The starting design was a 64-residue minibinder that laid two helices against a helical face of its target, a tetratricopeptide repeat protein from Gammaproteobacteria. All structures and binding effects described here were inferred by computation, not observed in experiments.

Target sequence: MKNQQNIQDVMKDWESYTLRADELYHQQQYKSASKTFSKSVDLIEPWLERDEKDANKVMHLFVLSCHNTAHAFSQSGRSKEAEYYYSHAHFRLLSLISRPKRSARIMENALFELKTTLSQLKYFLMAMNKQQLAGNIQEESIRVLRQSYVNYVEDVFTV

Starting design: MDKEEIREILKELPPAMYVLRSLRIRAVSEDDPEEAYRAMIKLQDAEEELVEIGQELEAMLEEE

A model of the two together, with the target as the first chain:
């Protein structure tokens, strides 16, 4: 049974950890919540590379887990760890679209989520008085997105 | 217009954003995967609107 892992089983495990972490958060147990949310990240992250019909949901759950983990760390006064998870969400997805021969599904899904990962990372950095870093990240992200889109269009039209 | 009212609204945005994230978590529990995903996307979009509102309100404070 457990020797054949599939994405549906992983999503159920993800859900269980995430619901538990949310309960801990509402009980104001922020350290425990952040630890439990981070387990959800560990569960779903390996599945980001799969080009399956559930790729959009996998990316969404990964982003949600990272942002919940970051928020819980922030609530426990652990701002360095919060910054790491906001950054991880963003740069992990940015690396996905930078790969050669990516599928249209992965490209479109990642582009959709990258709006949110950039927005949330910038918002956190601005709150931490890191305005220049936020600006630098935005400029670099736009550069990578622009190049990745050009490469994607060229791949589609070169048969 | 009143800066005190703007500051009160800004204080309420971070808790509202987490409420939307907590609702997204509960949407994952829906039995229908496509309905769950659609709900999560709408809640994420709502959270992004709160970010934009916060940025606009902060800009209004700096103008005065």
């Amino acid at each position: 049974m457990k020797n054949q892992q599939n994405i549906q089983d992983v999503m159920k495990d993800w859900e269980s950890y995430t619901l538990r972490a949310d309960e801990l958060y509402h009980q104001q147990q922020y350290k425990s919540a952040s630890k439990t949310f981070s387990k959800s990240v560990d569960l779903i992250e390996p599945w980001l590379e799969r080009d399956e019909k559930d790729a959009n949901k996998v990316m969404h759950l990964f982003v949600l887990s990272c942002h919940n983990t970051a928020h819980a760390f922030s609530q426990s006064g652990r701002s360095k760890e919060a910054e790491y998870y906001y950054s991880h969400a963003h740069f992990r997805l940015l690396s996905l679209i930078s790969r050669p021969k990516r599928s249209a599904r992965i490209m479109e899904n990642a582009l959709f989520e990258l709006k949110t990962t950039l927005s949330q990372l910038k918002y956190f950095l601005m709150a931490m008085n890191k305005q220049q870093l936020a600006g630098n990240i935005q400029e670099e992200s736009i550069r990578v997105l622009r190049q990745s889109y050009v490469n994607y269009v060229e791949d589609v039209f070169t048969v | 217009m009143d800066k005190e009212e703007i500051r009160e609204i800004l204080k309420e945005l971070p808790p509202a954003m987490y409420v939307l994230r907590s609702l997204r978590i509960r949407a994952v529990s829906e039995d229908d995967p496509e309905e769950a995903y659609r709900a999560m996307i709408k809640l994420q979009d709502a959270e992004e609107e709160l970010v934009e509102i916060g940025q606009e309100l902060e800009a209004m404070l700096e103008e005065e």

On the binder's first helix, Y18, S22 and R26 converged on the target's D22, while I25 rested against target residues T18, L19, D22 and F37. The second helix ran from the target's N56 and H60, past F112 and T116, to Y123.

## Variant 1: R26V

R26, on the binder's first helix, formed a salt bridge with the target's D22. Replacing it with valine was predicted to diminish binding greatly, and the binder could no longer be placed reliably. A short, uncharged side chain probably could not replace arginine's reach toward the acidic group.

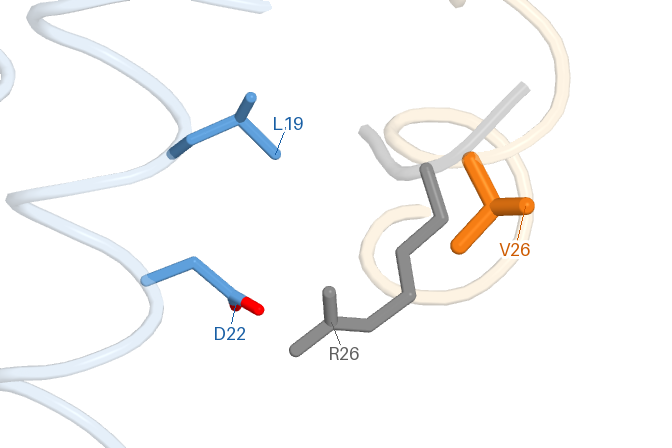
R26V beside target residues L19 and D22, with the old side chain in gray, the new one in orange and the target's residues in blue. Dashes in these pictures mark polar contacts in a single prediction; the text follows the consensus of the predictions, so the two can differ.

## Variant 2: R26E/E47K

These substitutions reversed two binder charges: R26 had paired with the target's D22, and E47, on the second helix, had hydrogen-bonded to the target's Q120. The modelled interaction became much weaker, with no trustworthy arrangement of the complex. Losing arginine could explain both this result and the previous one, though the effect of E47K was not isolated.

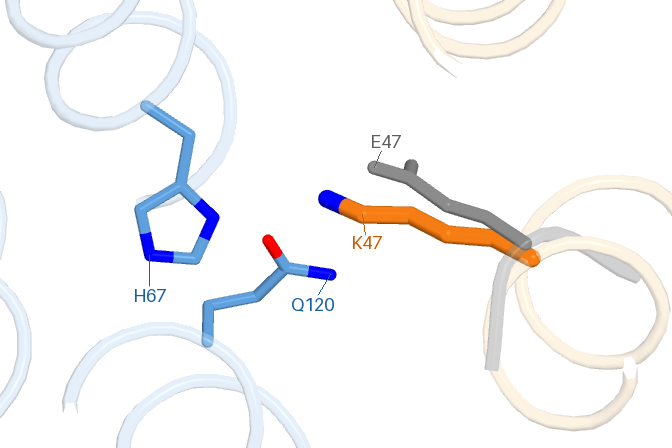
E47K near target residues H67 and Q120, with the variant laid onto the earlier design's pose.

## Variant 3: L13V

The binder's L13, in the first helix, had no consistent contact with the target. Shortening it to valine was predicted to be beneficial. V13 settled against the target's Y123, and binder E48 gained a hydrogen bond to target T116. The smaller hydrophobic side chain may have fitted more easily beside the aromatic ring. L13V was carried forward in the best design so far.

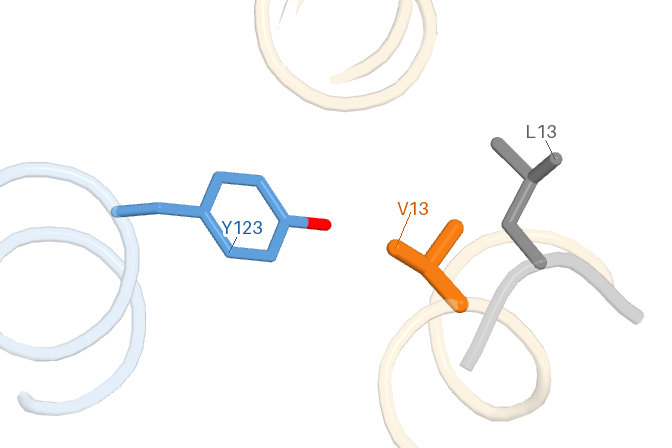
L13V beside the target's Y123.

## Variant 4: P15T/G54L

P15, on the binder's first helix, grazed the target's H71, and G54, on the second, grazed the target's Y123. Together the substitutions were predicted to be severely damaging, leaving the binding geometry uncertain. Leucine may have crowded a space suited to glycine, or losing proline may have altered the local backbone.

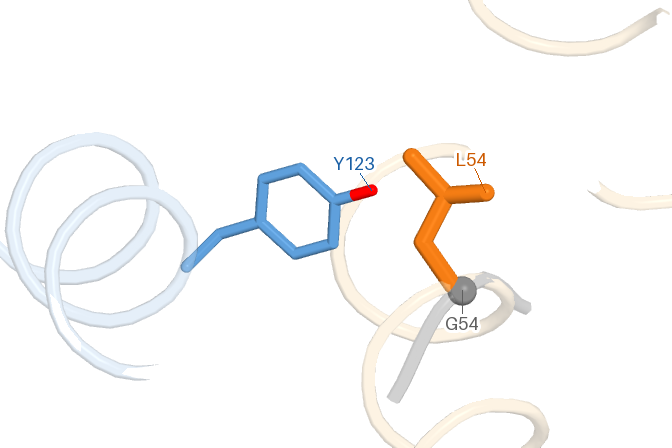
G54L beside the target's Y123.

## Variant 5: Y18L

The binder's Y18 hydrogen-bonded to the target's D22 and lay against its Y25, F37 and H71. With leucine there, the modelled interaction grew far weaker, and no dependable placement emerged. Leucine is hydrophobic but lacks both the hydroxyl and the broad ring, which suggested that this site favored tyrosine's combination of polar and aromatic contacts.

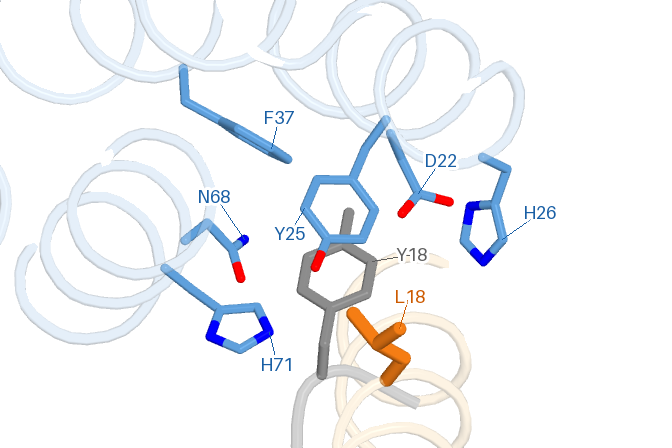
Y18L among target residues D22, Y25, H26, F37, N68 and H71.

## Variant 6: P14N/Q55I

Binder residues P14, on the first helix, and Q55, on the second, only brushed the target's H71 and Y123, respectively. The pair of substitutions was predicted to boost binding greatly.

N14 hydrogen-bonded to the target's Y123, while I55 nestled among its S119, K122, Y123 and M126. Binder L10 and E58 also met that tyrosine, as V51 left it and gained contact with target Q120. Isoleucine plausibly suited the nonpolar surfaces of this patch while asparagine satisfied a polar group, but their contributions could not be separated. Both joined L13V in the best design so far.

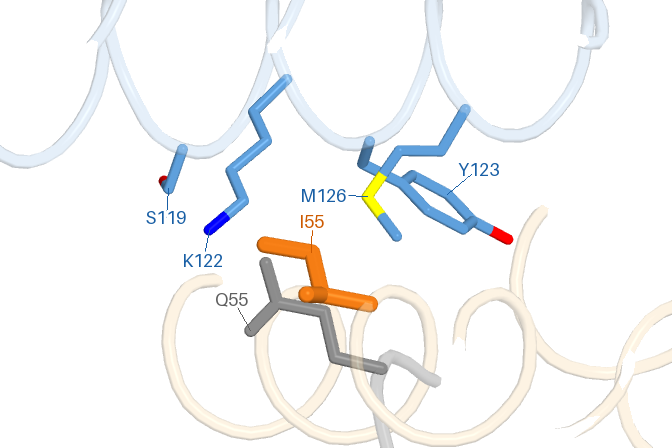
Q55I among target residues S119, K122, Y123 and M126.

## Variant 7: A59L

A59, late in the binder's second helix, made only marginal contact with the target's M126. Leucine was predicted to be neutral and was not kept. It reached M126 more fully, but binder N14 lost its hydrogen bond to target Y123, so the gain and loss may have cancelled.

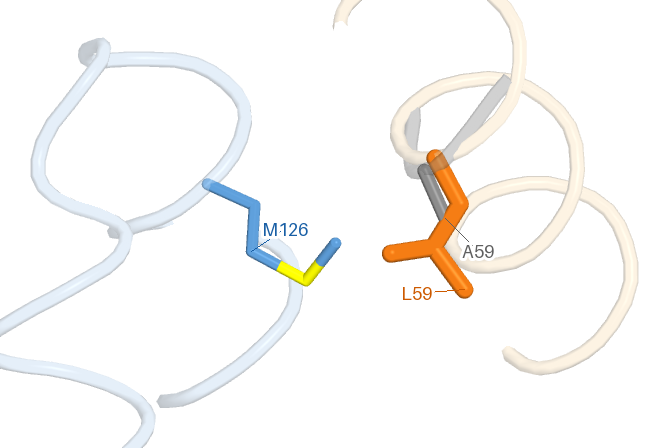
A59L beside the target's M126.

## Variant 8: S22M/V51A

The binder's S22 hydrogen-bonded to target D22, and its V51 sat against target S119 and Q120. Changing both was predicted to be tolerated without benefit, so neither was retained. M22 lay against the aspartate, and A51 kept only the serine contact. Binder N14 lost its hydrogen bond, while R21 exchanged bonds to target H67 and Q120 for one to N68. New packing by binder M17 and Y18 may have helped compensate.

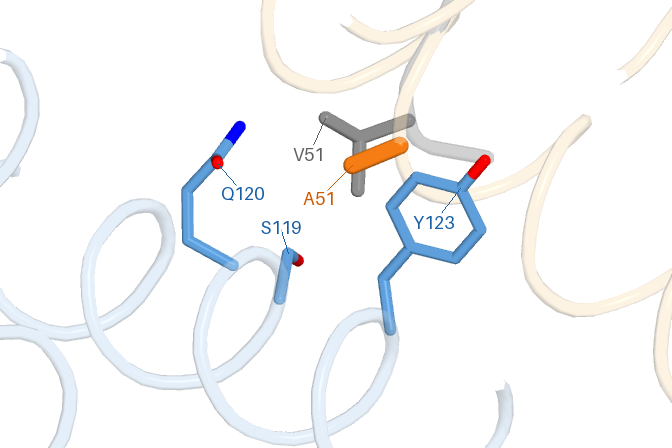
V51A near target residues S119, Q120 and Y123.

## Variant 9: V28T

V28, near the end of the binder's first helix, leaned on the target's W14 and E15. Threonine was predicted to be deleterious. It kept only the W14 contact, although binder Q44 and D45 now reached target F112. Threonine resembles valine in shape but swaps a methyl for a hydroxyl, so the site probably preferred a nonpolar surface.

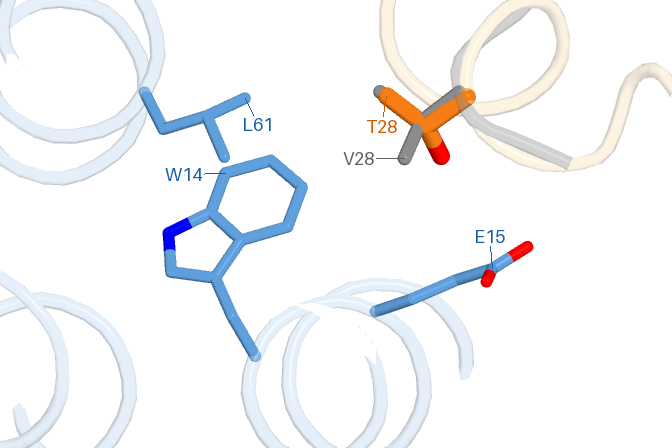
V28T near target residues W14, E15 and L61.

## Variant 10: S22Q/E48D

Binder S22 and E48 made hydrogen bonds to the target's D22 and S119, respectively. After both substitutions the modelled interaction was about as strong, and the best design so far stood. Q22 rested on target D22 and bonded to N68, while D48 bonded to target T116. Finding new polar partners may have offset the hydrogen bonds lost by binder R21 and R24.

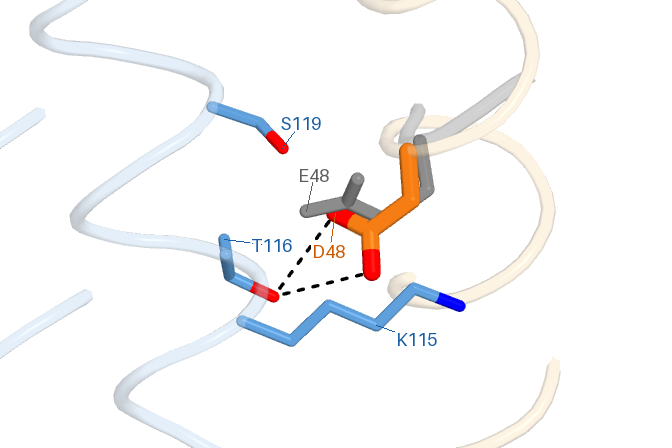
E48D near target residues K115, T116 and S119.

## Variant 11: M17I

M17, on the binder's first helix, lay against the target's Y123. Isoleucine was predicted to be neutral and was not adopted. It preserved the contact, while binder V51 replaced V13 as another partner of the ring. Either hydrophobic side chain seemed adequate here.

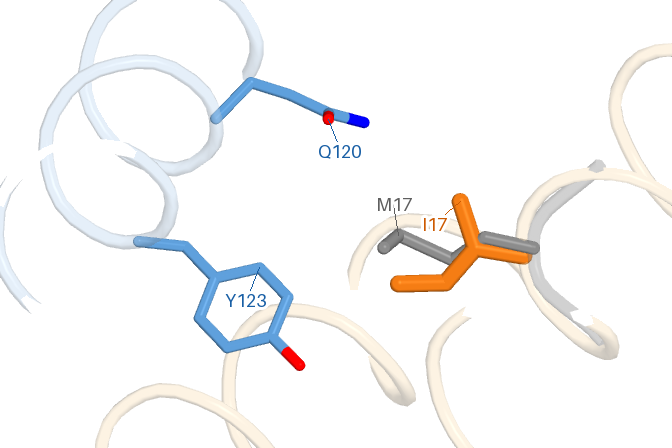
M17I near target residues Q120 and Y123.

## Variant 12: M40L/E58D

On the binder's second helix, M40 touched the target's H60, and E58 stretched across its Y123, M126 and A127. This variant was predicted to diminish binding sharply. L40 kept the histidine contact, but D58 scarcely reached its three neighbors. Binder L10 and N14 also lost their interactions with target Y123, and R21 its bond to target H67. Aspartate, one carbon shorter than glutamate, may have loosened the cluster around the tyrosine, though M40L could have contributed.

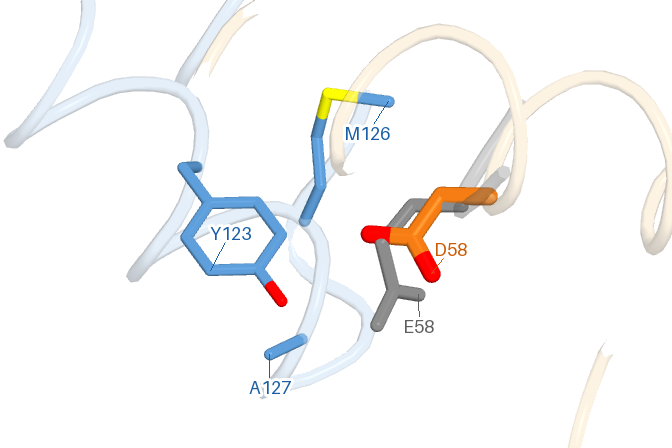
E58D near target residues Y123, M126 and A127.

## Variant 13: E48D/E58D

Two binder glutamates were shortened: E48, which bonded to target S119, and E58, which spanned target Y123, M126 and A127. The modelled interaction got weaker. D48 again bonded to target T116, D58 held only target M126, and binder L10 left the tyrosine. Because E48D had been tolerated alongside S22Q, lost reach at position 58 was the likelier cause, although E58D was never tried alone.

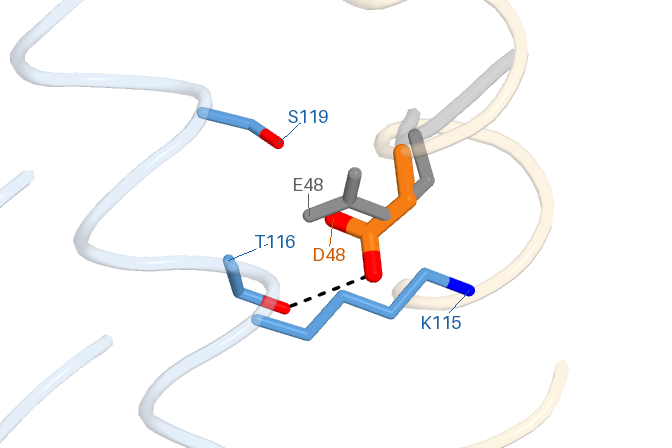
E48D with target residues K115, T116 and S119.

## Variant 14: G54T

The binder's G54 lay just within reach of the target's Y123. Threonine there was predicted to be highly deleterious, and the complex had no convincing geometry. Glycine's faint contact did not itself explain this. Its lack of a side chain may have allowed a close approach, which would also fit the result for P15T/G54L.

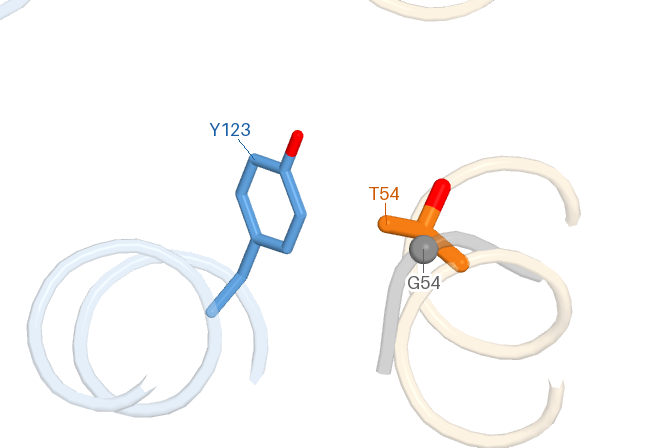
G54T beside the target's Y123.

## Variant 15: M40I/E48I

Isoleucine replaced both binder M40, which touched target H60, and E48, which bonded to target S119. The combination was predicted to be tolerated but not advantageous, and was set aside. I40 stayed on the histidine, I48 lay against target K115 and T116, and binder R21 switched its hydrogen bonds to target N68 and H71. Packing could apparently stand in for a hydrogen bond at position 48.

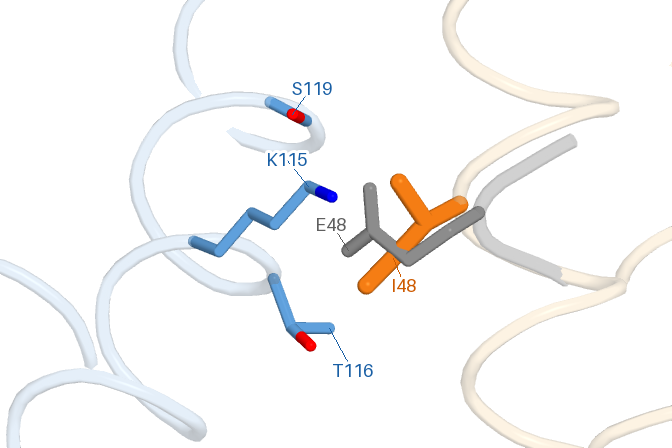
E48I near target residues K115, T116 and S119.

## Variant 16: R24I/E47D

R24, on the binder's first helix, hydrogen-bonded to the target's H60 and lay along H60 and L64, whereas binder E47 only skimmed target Q120. The modelled interaction became far weaker, with no reliable placement. Losing arginine's long stem and polar tip seemed the likelier cause, but E47D could not be excluded.

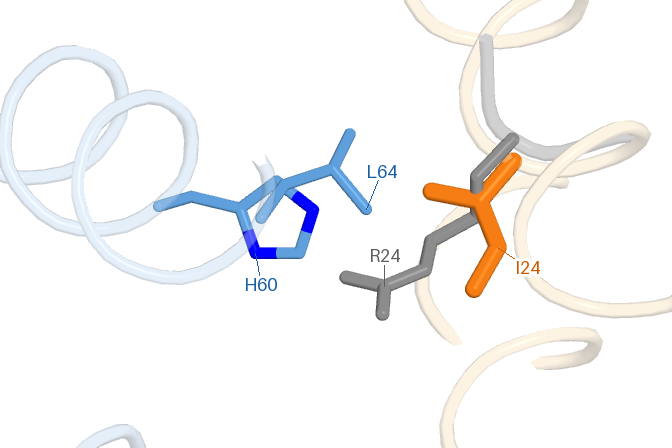
R24I near target residues H60 and L64.

## The final design and its lessons

The best design overall carried L13V/P14N/Q55I. It was predicted to bind much more strongly than the start, with moderate confidence in the modelled interface.

Final design: MDKEEIREILKEVNPAMYVLRSLRIRAVSEDDPEEAYRAMIKLQDAEEELVEIGIELEAMLEEE

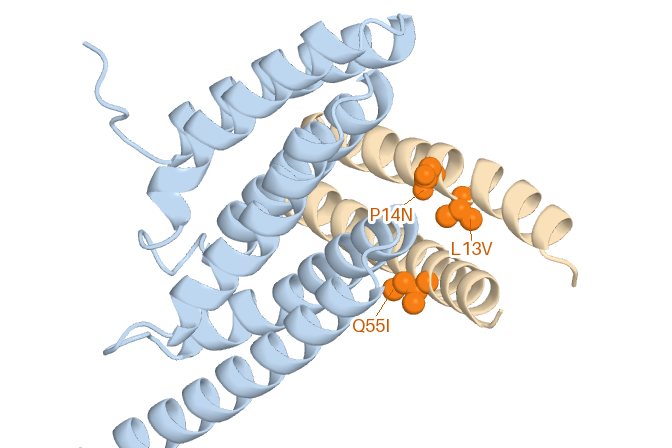
The whole final complex, with the target in pale blue, the binder in pale orange and side chains that differ from the start as orange spheres.

Around the target's D22, the predictions favored a binder with tyrosine at 18 and arginine at 26, although the latter's salt bridge was not among the final contacts. They also favored nonpolar valine at 28 against target W14 and, less certainly, arginine at 24 against target H60. Binder R21, I25 and Q44 made extensive contacts but were never varied.

The predicted gains centered on the target's Y123. There the favored binder had valine at 13, a hydrophobic residue at 17, asparagine at 14 together with isoleucine at 55, and probably glutamate's full reach at 58. Binder positions 22, 48, 51 and 59 accepted alternatives without predicted benefit. The predictions argued against adding bulk at 54, placing a hydroxyl at 28, shortening 58, or trading the first helix's anchoring tyrosine and arginines for smaller aliphatic side chains.